Client: The target is a phage integrase SAM-like domain-containing protein from Bacteroidales: MRSTFKLLYFVKRNAVKKNGNAPIIARITIDQVVAQFNTKLEINPAHWSVELGKASGRTAEAVHINSMLESIRSTVHQHYHALMAQDGYVTAELVKNAFLGKIARERTLIEFFKQHNEQYLQKVKMNTADKTYSRYELTKKRLMEFMKFKYSVSDMLIKDINVVFIEDFLLYIKNNYGCSHNTVTIIL

The starting minibinder is: MDREHLREALRRAREYLREFREEDRAARADGRDSERERRARRRRKEAARVLADFLRDILKEQK

Co-folded model of the target and the binder:
Amino acid sequence: MRSTFKLLYFVKRNAVKKNGNAPIIARITIDQVVAQFNTKLEINPAHWSVELGKASGRTAEAVHINSMLESIRSTVHQHYHALMAQDGYVTAELVKNAFLGKIARERTLIEFFKQHNEQYLQKVKMNTADKTYSRYELTKKRLMEFMKFKYSVSDMLIKDINVVFIEDFLLYIKNNYGCSHNTVTIIL
Amino acid sequence: MDREHLREALRRAREYLREFREEDRAARADGRDSERERRARRRRKEAARVLADFLRDILKEQK
């Protein structure tokens, strides 16, 4: 079953500027969830068709604005389909951010580990018993366990990794896979 | 600029490895070091080393 996808345009009538124009806002709706962005286009509300969701009439202004709105629609649709094909899951916020160019898709920690470990495995000629490869895979597994334990997530963006993450992960390892005099009997 | 937190994380991981080496040396010199305690310290050291390697490689690739 395909997900629902809609793109609507409306004029923000409570933001009319001194020149009589108001901003045109794009509203993306995917599976009943909404994201909005400013198209950077504006129009006098009197020249806007609410029913058609575009500029009314055939003036040069209307033709130009409607041409730009159709270009935006085509580009938004392209991002929707690309994200759906890539991830099998898409949100209105993801499509908005892809259109605005705010997101080169941020790499996640586990995606980086998978790629790095695969590249290393090729260097050791697919020897899955290699000690360094085994350590890389074990650390990836421990990170996934830790993120579920501490944050209730399966992965994190690389940009969110900081000193606190490192300290908490190493403490997690100490408490769950290590021994100290005061915690040995509990962990084992 | 927005990568400074990753550099700080890398520095902390490397500091942990230094602190661990000192802890390991002291435990071995003390003579009360069990096999279980040595294995536990080795696991922490390995995790810290892998993290440092990966953070270094992340910083190189993202420039």
């Amino acid at each position: 079953m395909r997900s629902t996808f809609k793109l609507l345009y409306f004029v923000k009538r409570n933001a009319v500027k001194k020149n009589g124009n108001a901003p045109i806002i794009a509203r993306i709706t995917i599976d009943q969830v909404v994201a909005q962005f400013n198209t950077k286009l504006e129009i006098n509300p009197a020249h806007w068709s609410v029913e058609l969701g575009k500029a009314s009439g055939r003036t040069a202004e209307a033709v130009h604005i409607n041409s730009m709105l159709e270009s935006i629609r085509s580009t938004v649709h392209q991002h929707y389909h690309a994200l759906m094909a890539q991830d099998g899951y898409v949100t209105a916020e993801l499509v908005k951010n892809a259109f605005l160019g705010k997101i080169a898709r941020e790499r996640t920690l586990i995606e980086f580990f998978k790629q790095h470990n695969e590249q290393y495995l090729q260097k050791v000629k697919m020897n899955t018993a290699d000690k360094t490869y085994s350590r890389y895979e074990l650390t990836k597994k421990r990170l996934m366990e830790f993120m579920k334990f501490k944050y209730s997530v399966s992965d994190m963006l690389i940009k969110d990794i900081n000193v606190v993450f490192i300290e908490d992960f190493l403490l997690y390892i100490k408490n769950n896979y290590g021994c100290s005099h005061n915690t040995v009997t509990i962990i084992l | 600029m927005d990568r400074e937190h990753l550099r700080e994380a890398l520095r902390r991981a490397r500091e942990y490895l230094r602190e661990f080496r000192e802890e390991d040396r002291a435990a071995r010199a003390d003579g009360r070091d069990s096999e279980r305690e040595r294995r536990a310290r080795r696991r922490r050291k390995e995790a810290a080393r892998v993290l440092a390697d990966f953070l270094r490689d992340i910083l190189k690739e993202q420039k």

Consultant: Every structure, gain, loss and tie discussed here is computed rather than measured.

Client: Will R44→I with V50→I let the binder engage the target more strongly?

Consultant: No, about as strongly, by prediction. On the binder's second helix, I44 removes a like-charge pairing with target K174 and adds contact with I173. I50 keeps target Y136 and T139 but trades F113 for R135. Binder R43 loses a backbone hydrogen bond, so gains and losses may cancel. The start remains the baseline.

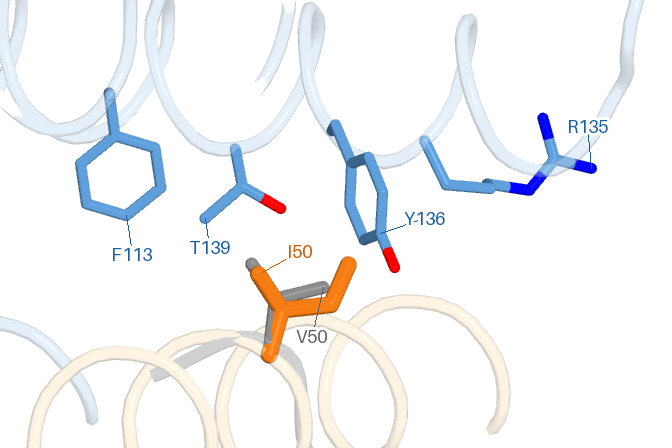
V50→I near target F113, R135, Y136 and T139, with the old side chain gray, the new orange and target residues blue. These views use one predicted model apiece and draw its polar contacts as dashes; the text goes by what most predictions agree on, which may be fewer bonds.

Client: Does the E46→K, L55→N, D57→E variant improve binding?

Consultant: No, a large predicted regression, with no reliable placement on the target. Binder E46 forms a salt bridge with target R135, which lysine would probably repel. L55 only grazes the target, while D57 hydrogen-bonds to its H116, a bond the longer glutamate might disturb.

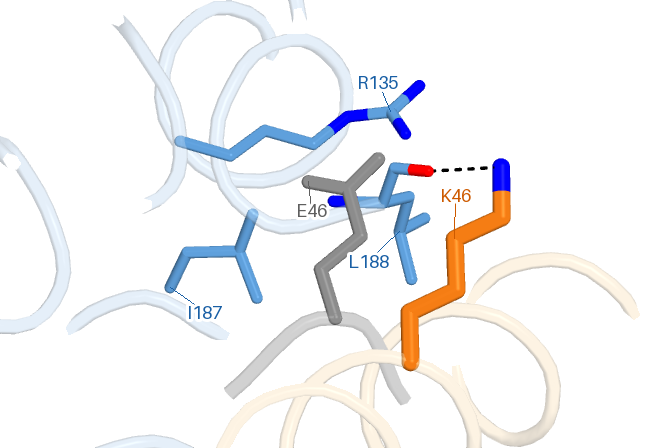
E46→K beside target R135.

Client: How does binding shift, if at all, with R12→K and V50→A?

Consultant: Sharply downward in the prediction, and the binding arrangement becomes uncertain. R12, on the binder's first helix, pairs with target E167, and V50 rests against target F113, Y136 and T139. Lysine keeps the charge with less reach and alanine offers less surface, but either could be responsible.

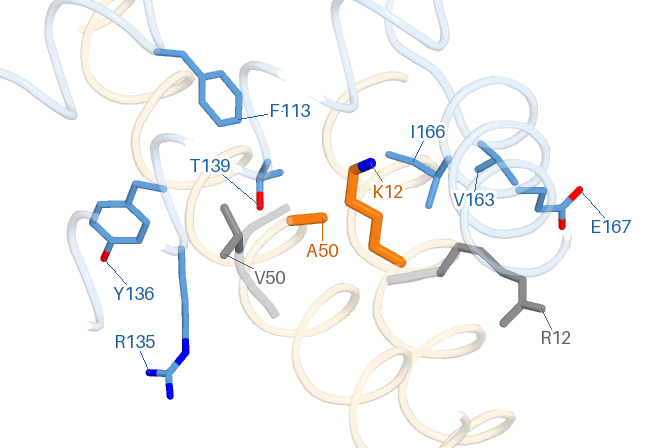
V50→A and R12→K overlaid on the baseline pose, near target Y136, T139 and E167.

Client: Is complex formation favoured or disfavoured by A9→I, A48→V and L51→G?

Consultant: Strongly disfavoured, with no convincing complex predicted. The alanines lie against target I166 and L170, respectively. My main suspect is glycine, which strips away L51's contact with target L143 and F169 and tends to destabilise helices.

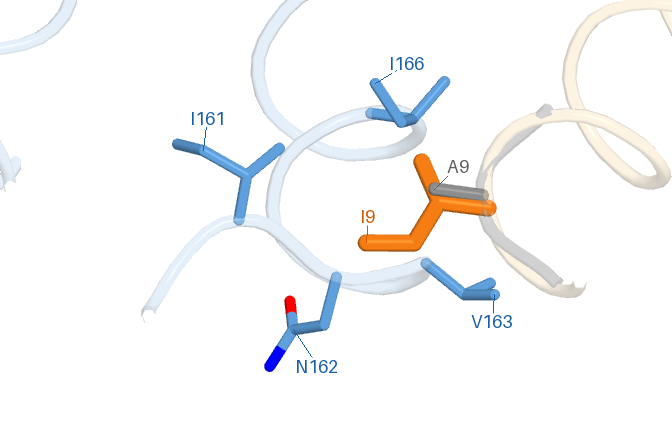
A9→I overlaid on the baseline pose, near target N162 and I166.

Client: Is binding enhanced by R12→H, Y16→L and V50→Y?

Consultant: No, predicted binding is greatly diminished, without a trustworthy pose. Mostly uncharged histidine is unlikely to keep the salt bridge to target E167, leucine replaces a ring lying on target L170, and tyrosine may crowd valine's site.

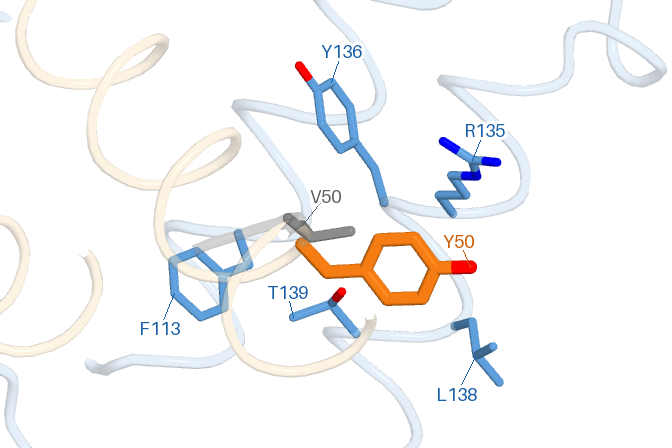
V50→Y among target F113, R135, Y136 and T139.

Client: If we make A9→L, L51→V and F54→W, do we lose affinity?

Consultant: Yes, predicted affinity falls steeply, and placement is unresolved. Leucine adds bulk near target N162. Valine may fall short of target L143 and F169, while tryptophan may overfill F54's space among target F112, F113, H116 and Y136.

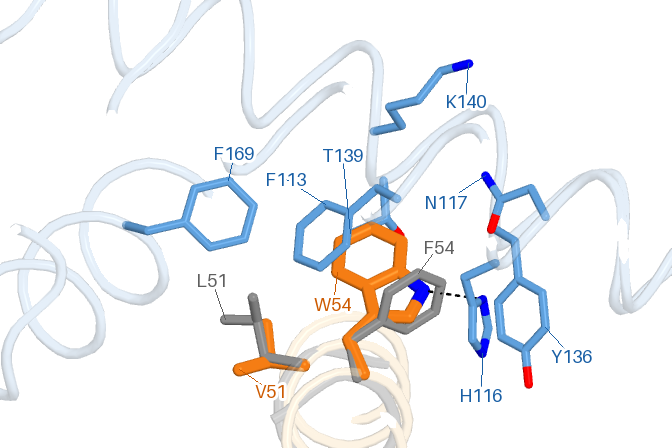
F54→W and L51→V near target F113, H116, Y136 and F169.

Client: Will A9→V, R12→K and I58→D make the binder engage more strongly?

Consultant: No, much less strongly by prediction, with no dependable pose. Beyond the first-helix swaps, aspartate puts a charge where binder I58 meets the oily target residues F112 and I158, which is probably costly.

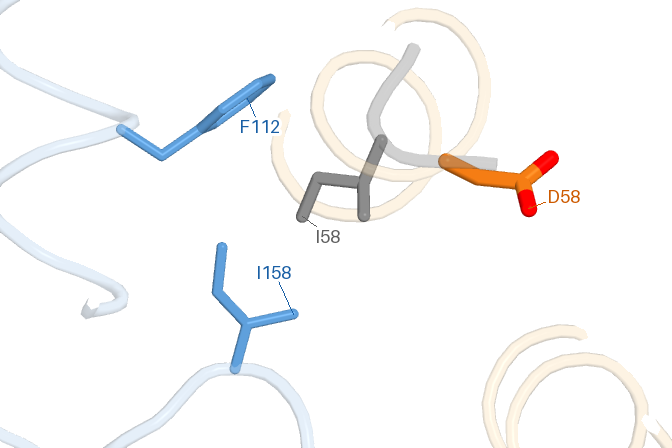
I58→D overlaid on the baseline pose, beside target F112 and I158.

Client: Do E46→Y, I58→L and K63→Q represent an improvement?

Consultant: No, a large computed regression, and the binder shifts position. Y46 reduces the salt bridge with target R135 to a hydrogen bond. L58 keeps target I158 but loses F112, and binder L6 and A9 lose contacts too. The tail residue 63 makes no consistent contact in either form.

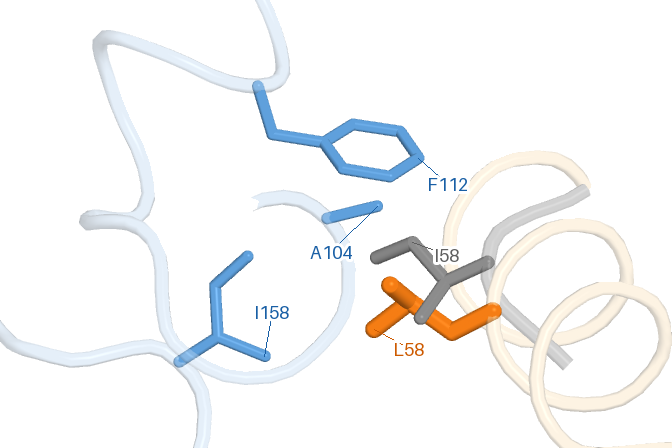
I58→L near target F112 and I158.

Client: Which way does binding move with A48→L and L55→N?

Consultant: Far downward in the prediction, leaving no credible pose. Leucine may not fit where A48 meets target L170. Asparagine also appeared at 55 in an earlier losing variant, so that position may need hydrophobic character despite its slight contact.

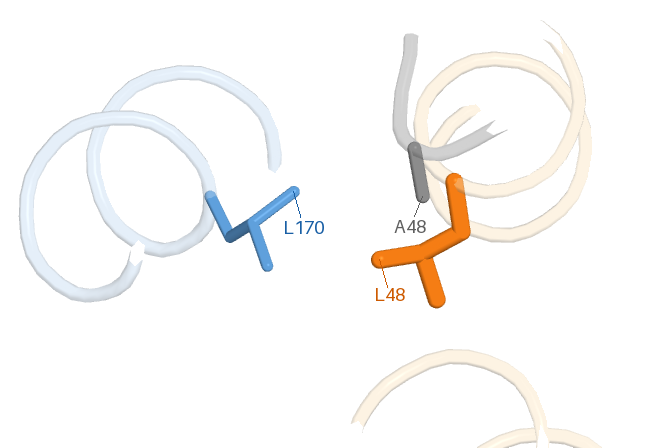
A48→L beside target L170.

Client: Do R12→Y and R44→D favour or disfavour the complex?

Consultant: Neither; predicted formation is essentially unaffected. Y12 gives up the salt bridge but lies along target V163, I166 and E167, so that bridge seems replaceable. D44 removes the like charge beside target K174 without forming a salt bridge. The baseline stays.

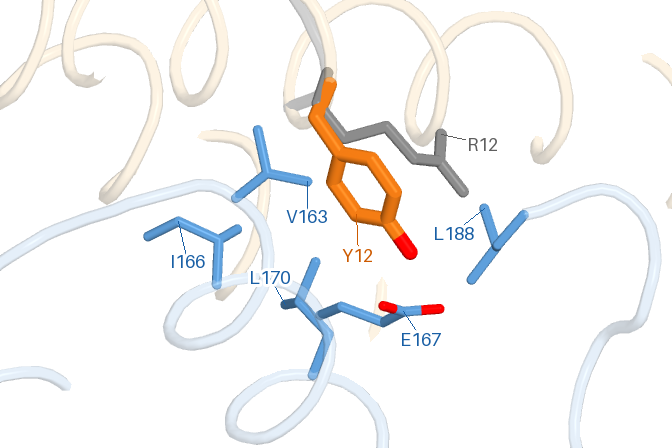
R12→Y near target V163, I166 and E167.

Client: Is binding enhanced by R44→Q with F54→V?

Consultant: Yes, predicted binding is enhanced, and this becomes the baseline. Q44 hydrogen-bonds to the backbone of target L170 and touches I173 and K174. V54 keeps target F112, F113 and H116 but releases Y136, which now hydrogen-bonds to binder D53. Removing the charge at 44 brought no net gain in earlier variants, so the new bonds may matter, though neither swap is isolated.

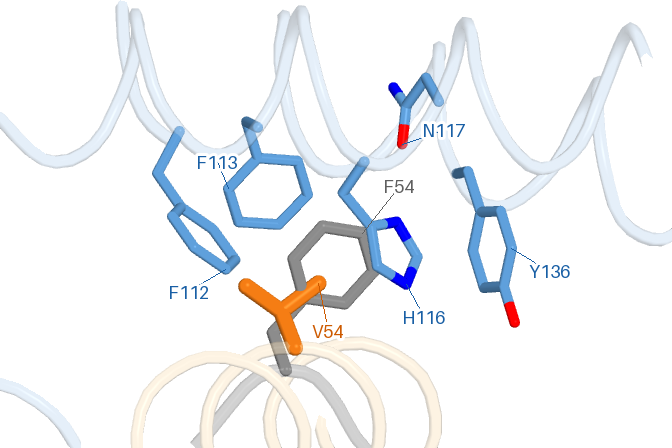
F54→V among target F112, F113, H116 and Y136.

Client: Do we lose affinity with R12→H and A13→F?

Consultant: Yes, predicted affinity drops heavily, and no pose is well supported. Histidine again shortens the side chain facing target V163 and E167. A13 just brushes target I166, and a phenyl ring there might wedge the surfaces apart.

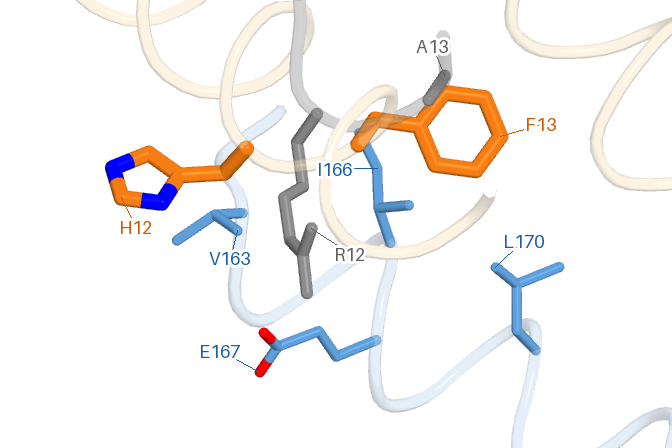
R12→H and A13→F near target V163, I166 and E167.

Client: Will A9→L, V50→S and L55→F let the binder engage more strongly?

Consultant: Yes, more strongly by prediction, so all three swaps join the baseline. L9 touches target I161 and I166 as well as N162. S50 gives up target F113 but hydrogen-bonds to R135 and T139, which alanine's side chain could not do. F55 makes only glancing contact. Binder M1 and F20 gain contacts, while H5 and L6 lose some. A9→L also appeared in a losing variant, so its companions seem to matter.

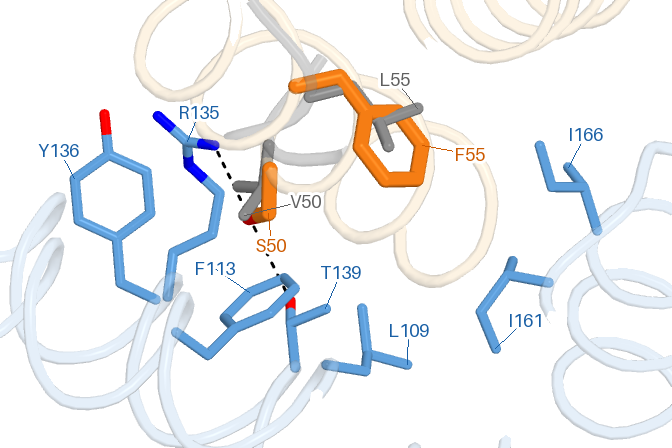
V50→S and L55→F near target R135, T139, L109 and I166.

Client: Is the L9→F, R12→H, A47→S variant an improvement?

Consultant: No, a severe predicted regression, with placement in doubt. Phenylalanine may crowd L9's site by target I161 and I166, and serine brings a hydroxyl against target F169. Histidine at 12 again accompanies a loss, though never as the only swap.

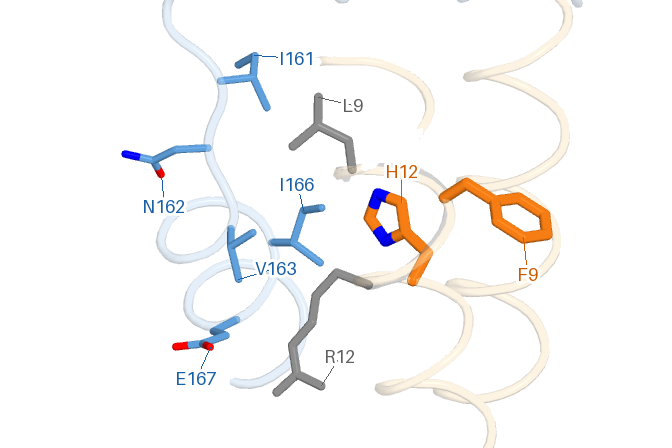
L9→F and R12→H overlaid on the baseline pose, near target I161, V163 and I166.

Client: How does binding shift with E8→F, R36→H and I58→V?

Consultant: It doesn't appreciably, in the prediction, so the baseline stands. F8 still touches target V163, and V58 keeps F112. H36 loses a hydrogen bond to the backbone of target N175, and binder R39 loses one too, but binder R43 gains backbone bonds nearby, perhaps compensating.

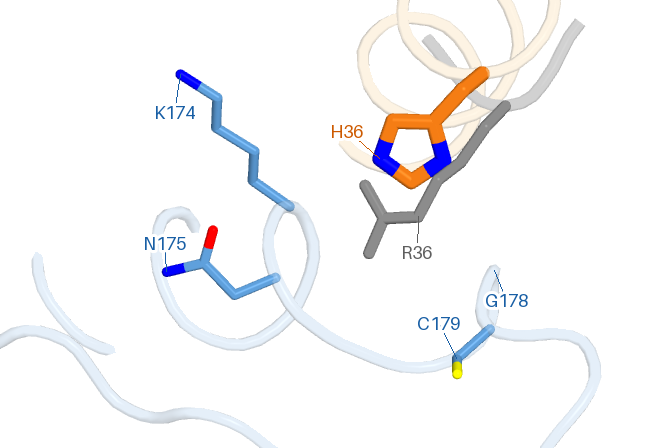
R36→H near target N175 and G178.

Client: Is the complex favoured or disfavoured by L6→T, L51→I and D53→E?

Consultant: Disfavoured, by prediction. E53 adds a salt bridge with target R135, but I51 keeps only target F169, losing F113 and L143. T6 gives up a faint contact with target I158. The lost hydrophobic packing plausibly outweighs the new charge pair.

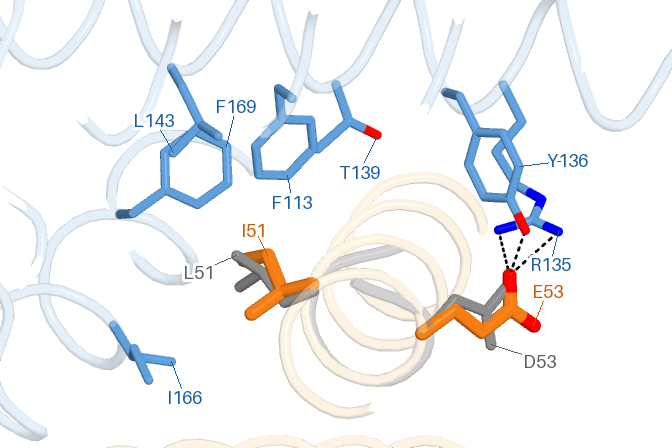
D53→E and L51→I near target R135, F113, L143 and F169.

Client: Is binding enhanced by L6→E, R12→I and Y16→F?

Consultant: No, predicted binding is diminished. F16 keeps tyrosine's neighbours, and I12 adds target I166, but binder L9 loses that contact. E6 makes no lasting contact, and binder M1 leaves target F112 and I158. The first helix may be seated less well.

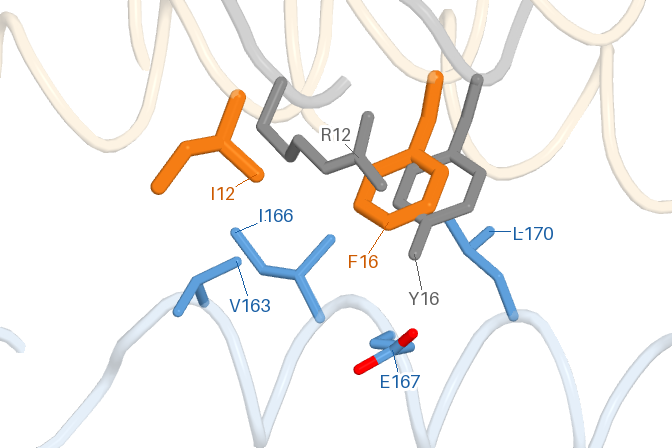
Y16→F and R12→I near target V163, I166, E167 and L170.

Client: Which design comes out best?

Consultant: The one carrying A9→L, R44→Q, V50→S, F54→V and L55→F. It is predicted to bind far better than the start, with a confidently modelled interface: MDREHLRELLRRAREYLREFREEDRAARADGRDSERERRARRRQKEAARSLADVFRDILKEQK

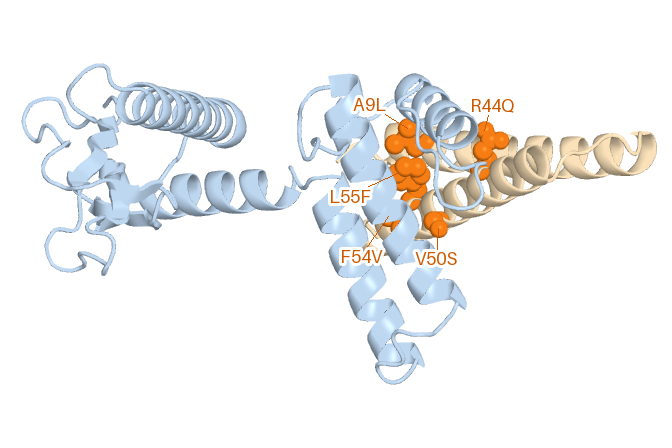
The final complex, with the target pale blue, the binder pale orange and side chains that differ from the start as orange spheres.

Client: What does this target want from a binder?

Consultant: The predictions favour a well-fitted hydrophobic centre, though swaps came in groups, so individual preferences are inferred. That means leucine at binder position 51 against target F113, L143 and F169, modest hydrophobic side chains at 54 and 58 by target F113 and F112, and alanines at 47 and 48. On the first helix, L9 and Y16 cover target I161, I166 and L170.

Around that centre, they favour polar partners: binder Q44 for the backbone of target L170, S50 for R135 and T139, D53 for Y136, D57 for H116 and E61 for R107.

They argue against shortening or reshaping L51, large rings at 50, a bigger ring at 54, charge at 58, asparagine at 55, histidine or lysine at 12, and giving up the acid at 46.